# Minibinder design review: YcgE from Paenibacillus pini

Target, YcgE protein: MEQMYSGIRSLSTRIILYQQNIANALGVYNNDLKTVDILRETGPITAGELSRYTGLATGTITSLIDRLELSGYVKRQHDPSDRRRVIIVPTYEQKSEVQEIYKPIQKAMDNLCTAYSEEELKIIHHFINSMSGMLEKQIQPIMVHDQNTSPL

Starting binder: GPSRAEEYREMIREERRSYRRLERWIRENYAATAGDAERRAERDRFLQQAYSNYQHNMRHLRHDLRRAERQ

This is the structural model for those sequences.
């Protein structure tokens, strides 16, 4: 059990630093990249929802979305299912510079996966998804109640 | 809404808080390996990388803040 926790902590550290390196290479702020990564996972959501997920103040989110839209990494549009809502749609994965920066990790992941059978990969995928769901449930009660304190 | 300068000040405060949390996380993750030279070197590499990224971002944020304060 302790080795499992230690491994997760080490992996999390490497993921955070990797994402910081990607942000530097793309010329965006850390919070900018964090936001597009959230949109990749959630799909299109509102600025208010992004503020809750990131803990950033609404004004900070608005400025961040403006920067990302100018870069072509997101766009604002009306929600097709509720035209009163404005949602933020991720578009950065379509940009060649983003595709090129992520190619090495995609290739390394493909190579890593060749060491496992299809059955083994299903188990690993299930564990990763289960762990992600567990963490999301732990985060939501904390963030929803303390939204105003998140930027401070 | 807040002024451009206030937005950059908030971003600077958040970047500083985020860096301090990452630094603490790295140090706590390696606290039990203080006697292991290879693990200490790994810790120091991660700390150096985190600090370098932080300084890079802060340099840009401070530049944008100074521009916003002049406007």
């Amino acid at each position: 059990m302790e080795q499992m926790y230690s491994g997760i902590r080490s992996l999390s550290t490497r993921i955070i630093l990797y994402q910081q390196n990607i942000a530097n290479a793309l010329g965006v702020y850390n919070n900018d990249l964090k936001t597009v990564d959230i949109l990749r996972e959630t799909g299109p959501i509102t600025a208010g929802e992004l503020s809750r997920y990131t803990g950033l103040a609404t004004g900070t989110i608005t400025s961040l979305i403006d920067r990302l839209e100018l870069s072509g990494y997101v766009k604002r549009q009306h929600d097709p299912s509720d035209r009163r809502r404005v949602i933020i749609v991720p578009t950065y994965e379509q940009k060649s510079e983003v595709q090129e920066i992520y190619k090495p990790i995609q290739k390394a992941m493909d190579n890593l996966c060749t060491a496992y059978s299809e059955e083994e990969l299903k188990i690993i995928h299930h564990f990763i998804n289960s762990m992600s769901g567990m963490l999301e449930k732990q985060i939501q009660p904390i963030m929803v109640h303390d939204q105003n304190t998140s930027p401070l | 809404g807040p002024s451009r300068a206030e937005e950059y000040r908030e971003m600077i405060r958040e970047e500083r808080r985020s860096y301090r949390r990452l630094e603490r996380w790295i140090r706590e993750n390696y606290a039990a390996t203080a006697g292991d030279a290879e693990r200490r070197a790994e810790r120091d590499r991660f700390l150096q990388q985190a600090y370098s990224n932080y300084q890079h971002n802060m340099r840009h944020l401070r530049h944008d803040l100074r521009r916003a304060e002049r406007q």

All structures and binding outcomes here are computational predictions rather than measurements.

1. In this binder, L22R sharply reduces predicted binding relative to the starting design, which is the initial reference. L22, in the binder's first helix, rests against target I16, whereas the arginine mutant cannot be placed on the target with confidence. A charged side chain probably suits this hydrophobic spot poorly.

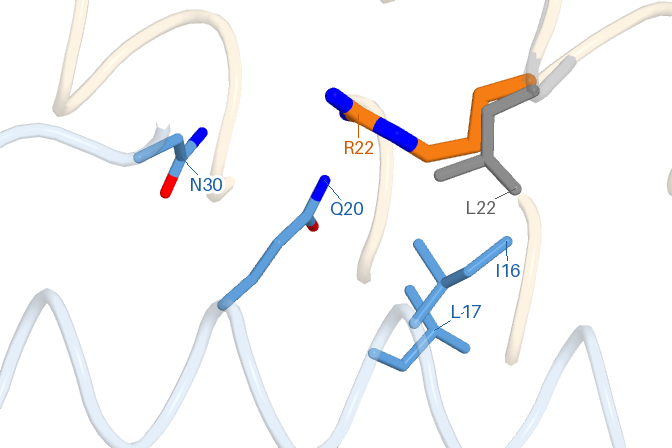
L22R is laid onto the earlier design's pose near target I16, L17 and Q20, with the old side chain gray, the new one orange and target residues blue. The close-ups each come from a single predicted structure, whose polar contacts are dashed; some don't hold up in repeat predictions, and the text doesn't count them.

2. As a result of R17V, predicted affinity roughly holds. R17, in the first helix, hydrogen-bonds to the backbone of target P151, while valine makes no lasting contact. That bond to the end of the target chain appears dispensable, but the reference keeps R17.

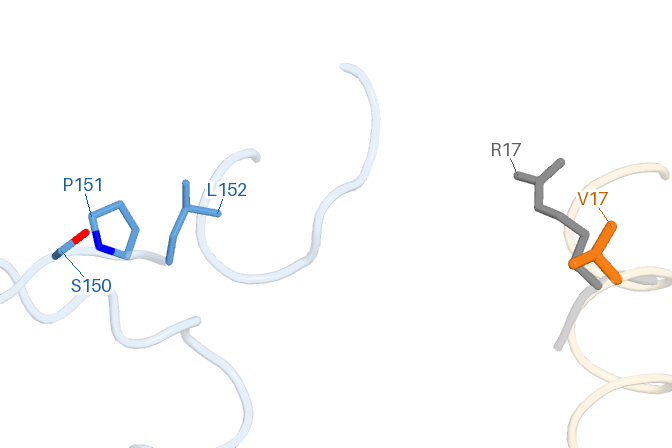
R17V is shown with target S150, P151 and L152.

3. L22F leaves the design a stronger predicted binder. Leucine packs only against target I16, while phenylalanine also reaches target T13 and L17. The larger nonpolar ring seems to cover this helical face more fully, and the mutant becomes the reference.

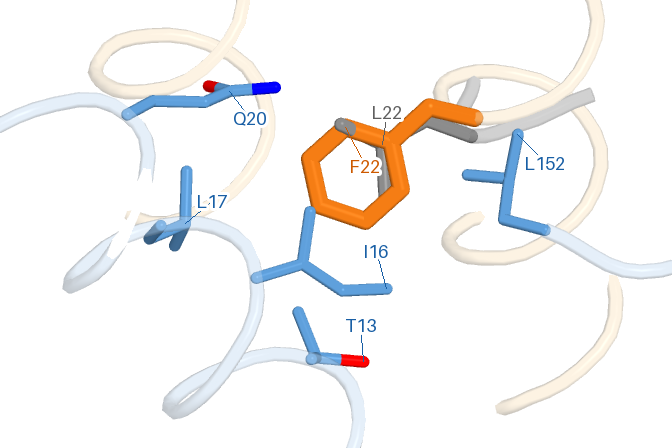
L22F is shown with target T13, I16, L17 and Q20.

4. With E42S, the binder's modelled affinity for the target falls. E42, in the second helix, forms a salt bridge with target R14 and a hydrogen bond with target S10. Short, neutral serine keeps neither, which likely explains the decline. Binder I26 also loses its packing against target T13, while binder H60 gains contact with target G27. E42 stays.

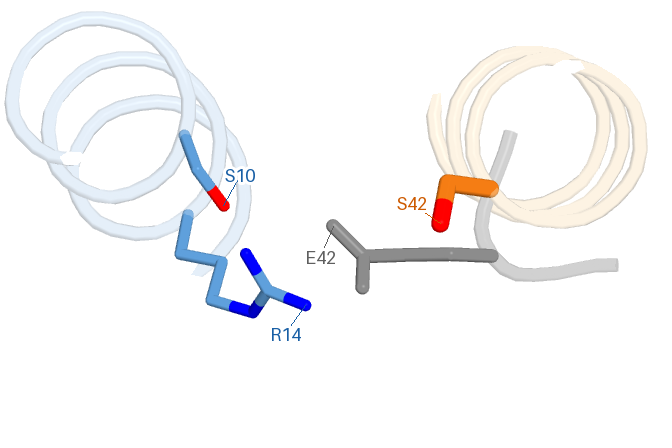
E42S is shown with target S10 and R14.

5. N29D is a probable improvement in predicted binding. N29, in the first helix, already lies against target R9, and the similarly sized aspartate keeps that packing while adding a salt bridge. Binder W25 now packs against R9 too, hydrogen-bonds to it through its backbone, and forms a hydrogen bond with target T13. Binder E15 loses its bond to target N30. The charge pairing and the engagement of W25 may both contribute, and D29 joins the reference.

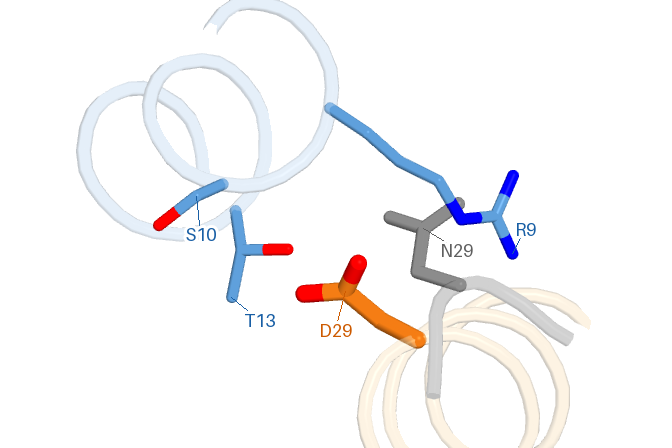
N29D is shown with target R9, S10 and T13.

6. In this binder, W25T reduces computed binding. Threonine retains none of the tryptophan's contacts with target R9 and T13, and binder Q49 loses its hydrogen bond to target N21. The small side chain presumably cannot span the gap that the indole ring fills, so W25 stays.

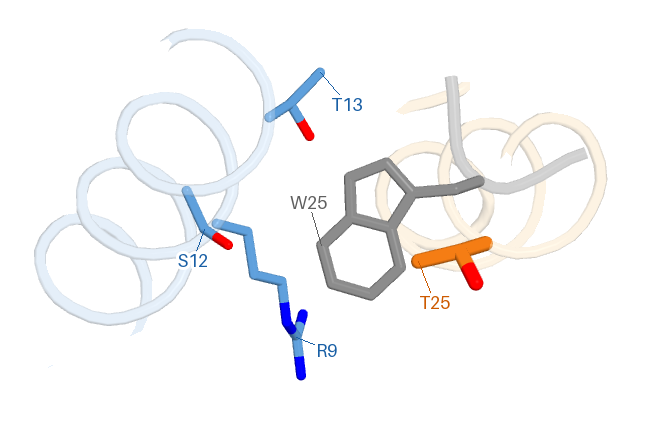
W25T is shown with target R9, S12 and T13.

7. As a result of W25G, expected affinity decreases. The contacts with target R9 and T13 vanish again, although binder E42 recovers its hydrogen bond to target S10. Glycine can also loosen a helix, but the similar result with threonine points to the missing ring as the shared cause. The reference is unchanged.

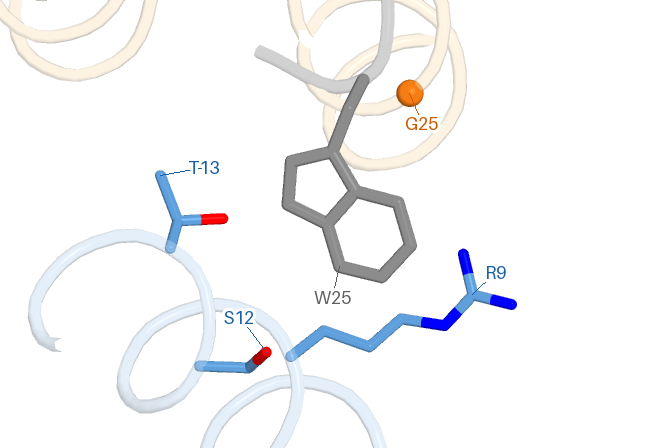
W25G is shown with target R9, S12 and T13.

8. E15I leaves the design a weaker predicted binder. E15, in the first helix, only grazes target N30 in this reference, and isoleucine makes no persistent contact. So small a change in contacts does not explain the result, though a hydrophobic group may be poorly suited to this polar spot. E15 stays.

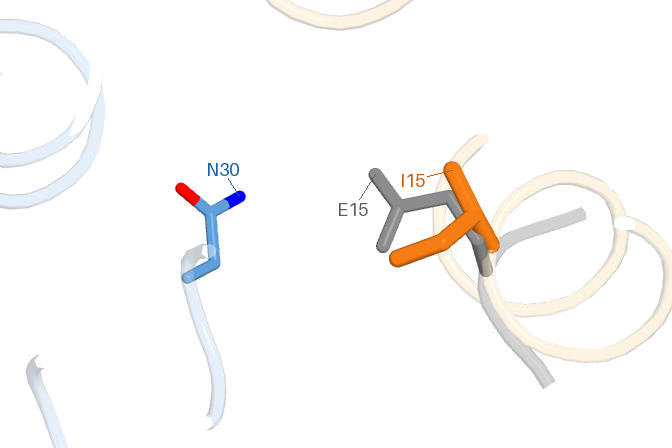
E15I is shown with target N30.

9. When I26V shortens a side chain in the first helix, predicted affinity falls. Isoleucine packs against target T13, whereas valine, one carbon smaller, scarcely reaches it. The full length of isoleucine seems to matter for close packing, and the reference keeps it.

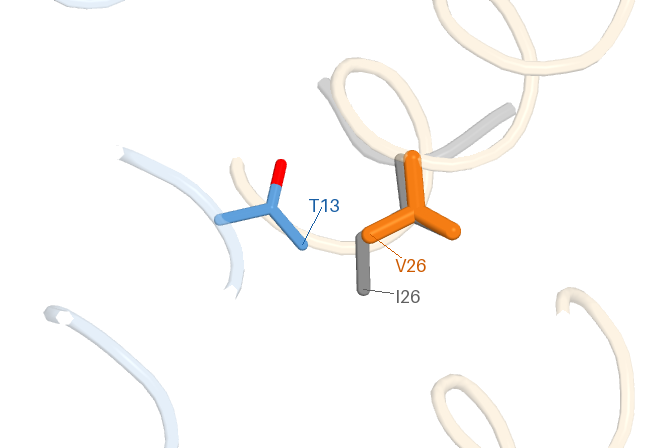
I26V is shown with target T13.

10. E42D is a probable impairment of modelled binding. Aspartate keeps the negative charge, but the salt bridge with target R14 dwindles to a marginal contact, and binder Q49 loses its bond to target N21. Taken with E42S, this suggests that the position needs glutamate's reach as well as its charge. E42 is retained.

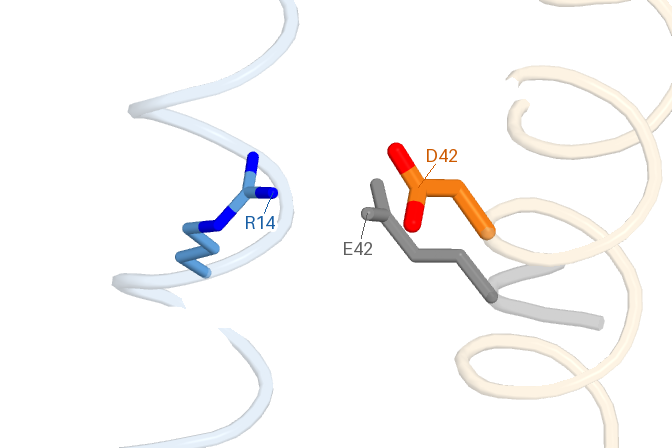
E42D is shown with target R14.

11. In this binder, A50F reduces predicted binding. A50, in the second helix, only brushes target L17 and Q20, while phenylalanine packs against both and against target T13 and I16. Binder L61 gains a backbone hydrogen bond to target Y29. However, binder F22 loses its packing on T13 and L17, and binder W25 loses its backbone bond to target R9. The new ring apparently competes for surface that F22 already covers, so A50 stays.

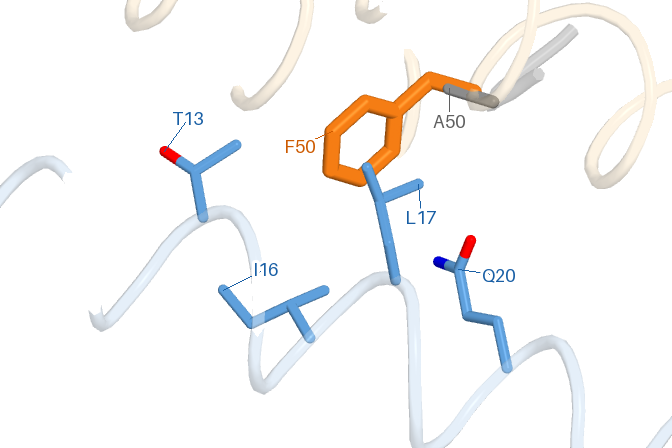
A50F is shown with target T13, I16, L17 and Q20.

12. As a result of E28D, computed affinity is essentially unchanged. E28, in the first helix, forms a salt bridge with target R9, which the shorter aspartate hardly reaches. This bridge may matter little because binder D29 already pairs with the same arginine. The reference keeps E28.

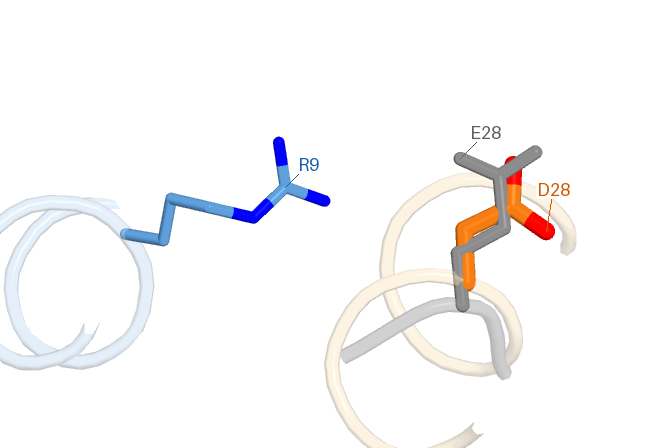
E28D is shown with target R9.

13. E15F leaves the design a weaker binder in the prediction. Phenylalanine, like the glutamate it replaces, only skims target N30. Elsewhere, binder R4 gains a salt bridge with target D66 and binder N57 a hydrogen bond with target N24, so the contacts do not account for the decline. As with isoleucine, added hydrophobic bulk may be unwelcome here, and the mutation is dropped.

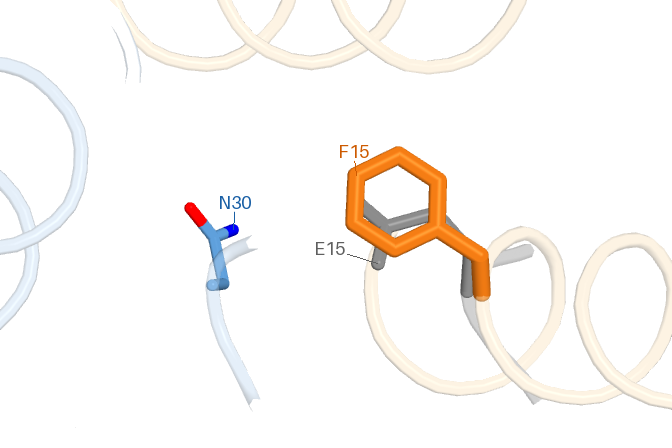
E15F is shown with target N30.

14. With F46L in the second helix, the binder's predicted affinity rises. Phenylalanine packs against target T13, R14 and L17, while leucine keeps only L17. The contacts alone do not explain the gain, but leucine may fit more easily beside a patch that binder F22 also occupies. This mutant becomes the reference.

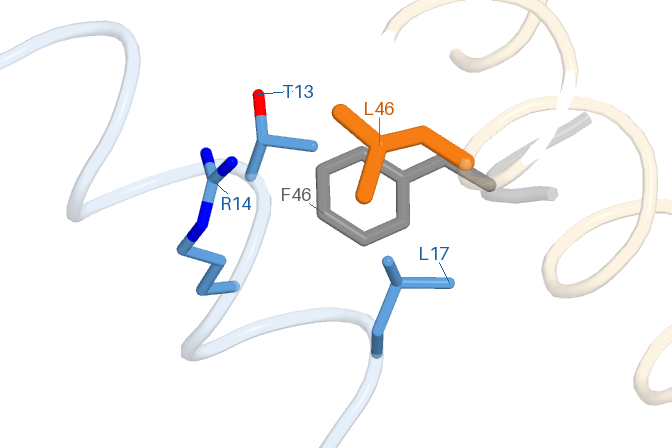
F46L is shown with target T13, R14 and L17.

15. L46I is a probable setback for predicted binding. Both isomers pack against target L17, but with isoleucine, binder I26 loses its packing on target T13. Branching close to the backbone may disturb the neighboring side chains. Since leucine also outperforms phenylalanine, shape seems to count along with size, and L46 stays.

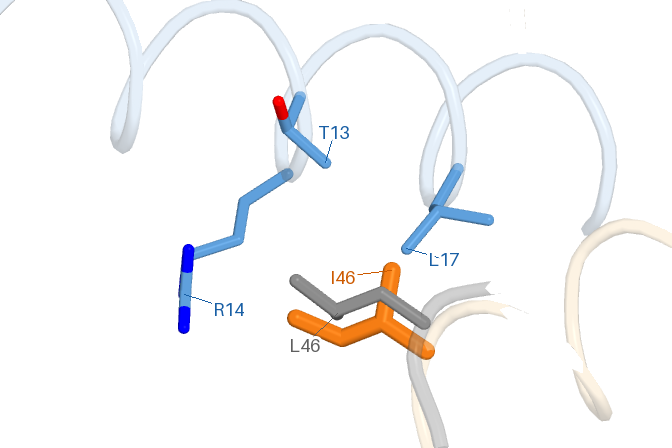
L46I is shown with target T13, R14 and L17.

16. In this binder, E15G does not appreciably alter modelled binding. In the current reference E15 again hydrogen-bonds to target N30, and glycine gives up that contact at no clear cost. The earlier declines with isoleucine and phenylalanine therefore more likely reflect added hydrophobic bulk than loss of the glutamate. The reference keeps E15.

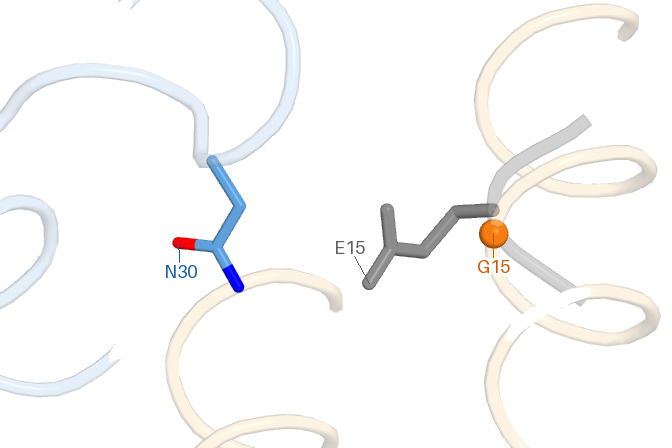
E15G is shown with target N30.

17. As a result of F22W, predicted affinity decreases steeply. Tryptophan packs against the same target residues as phenylalanine, T13, I16 and L17, but the surroundings shift. Binder I26 loses target T13. Binder N53 trades its hydrogen bond to target Q20 for one to the backbone of target L17 and packs against target N21, while binder Y30 gains a bond to target R14. The larger ring probably forces its neighbors into a poorer arrangement, so F22 stays.

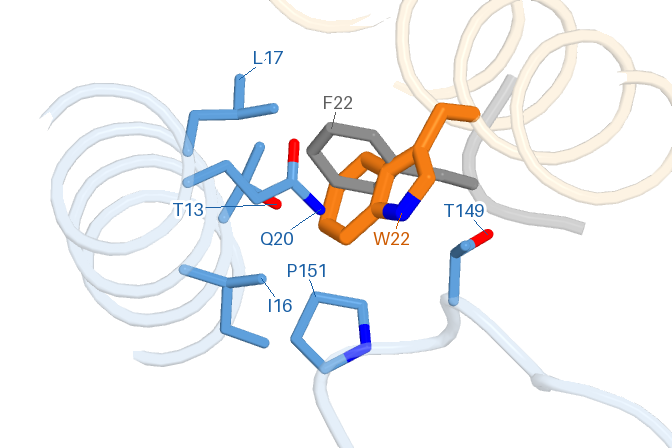
F22W is shown with target T13, I16, L17 and Q20.

18. F22Y leaves the design a far weaker predicted binder. Tyrosine adds only a hydroxyl to the ring that packs against target T13, I16 and L17, yet the mutant has no reliable bound arrangement. Together with the arginine and tryptophan results, this suggests a snug site with little tolerance for polar groups or extra size. F22 is retained.

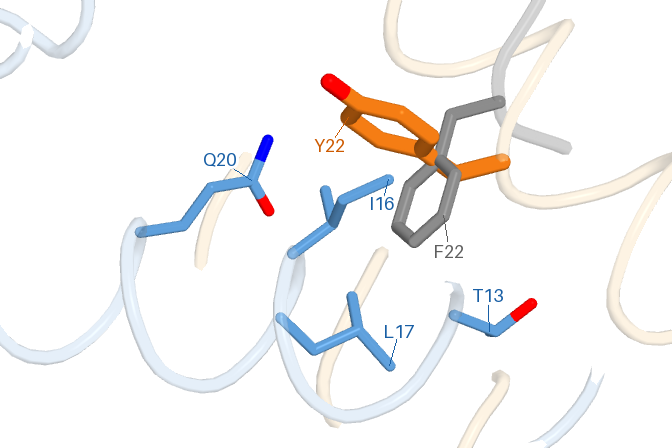
F22Y is shown with target T13, I16, L17 and Q20.

19. When N57Q lengthens a side chain in the second helix, expected affinity rises. Asparagine only just reaches target N24, Y29 and N30. Glutamine hydrogen-bonds to N24 and to the backbone of target V28 and N30, and it packs against Y29 and N30. Binder N53 now bonds to N24 through its backbone instead of its side chain. The extra methylene plausibly brings the amide within range of the target's loop, and the mutant becomes the reference.

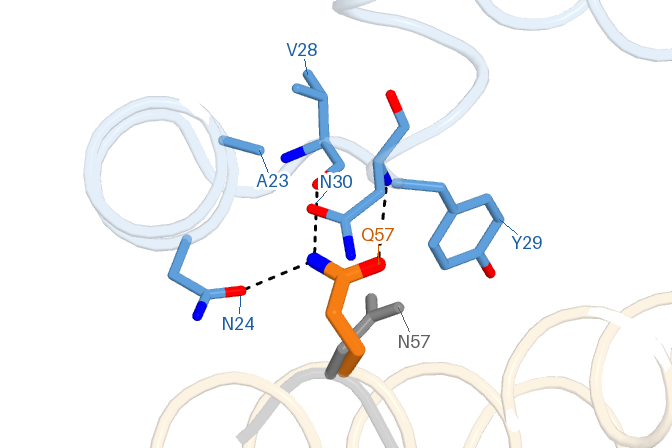
N57Q is shown with target N24, V28, Y29 and N30.

The best design overall carries L22F/N29D/F46L/N57Q. It is predicted to bind far better than the starting binder, with a confidently modelled interface.

Final binder: GPSRAEEYREMIREERRSYRRFERWIREDYAATAGDAERRAERDRLLQQAYSNYQHQMRHLRHDLRRAERQ

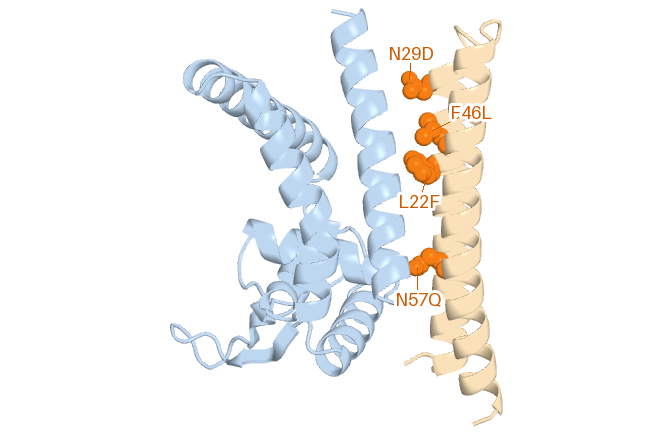
The final complex is shown with the target pale blue, the binder pale orange and the side chains that differ from the start as orange spheres.

The predictions favor a closely fitted nonpolar cover over target T13, I16 and L17. Binder position 22 is the most sensitive of those tested and does best with phenylalanine, supported by isoleucine at 26, leucine at 46 and a small alanine at 50. Beside this patch, the target's arginines favor acids that can reach them: aspartate at binder position 29 for R9, with tryptophan at 25 alongside, and glutamate at 42 for R14.

Farther along, target N24 and the backbone from V28 to N30 favor the longer amide of glutamine at binder position 57. Binder N53 bonds to target Q20, N21 and N24, and binder Y8, M11, H60, L61 and D64 gather around target Y29, although these positions are untested. The polar contacts of binder E15, R17 and E28 each appear dispensable.

The predictions argue against arginine, tyrosine or tryptophan at binder position 22, phenylalanine at 50, isoleucine at 46, shorter side chains at 25, 26 or 42, and bulky hydrophobic residues at 15. On this target, added contacts appear to help when they leave the neighboring packing intact.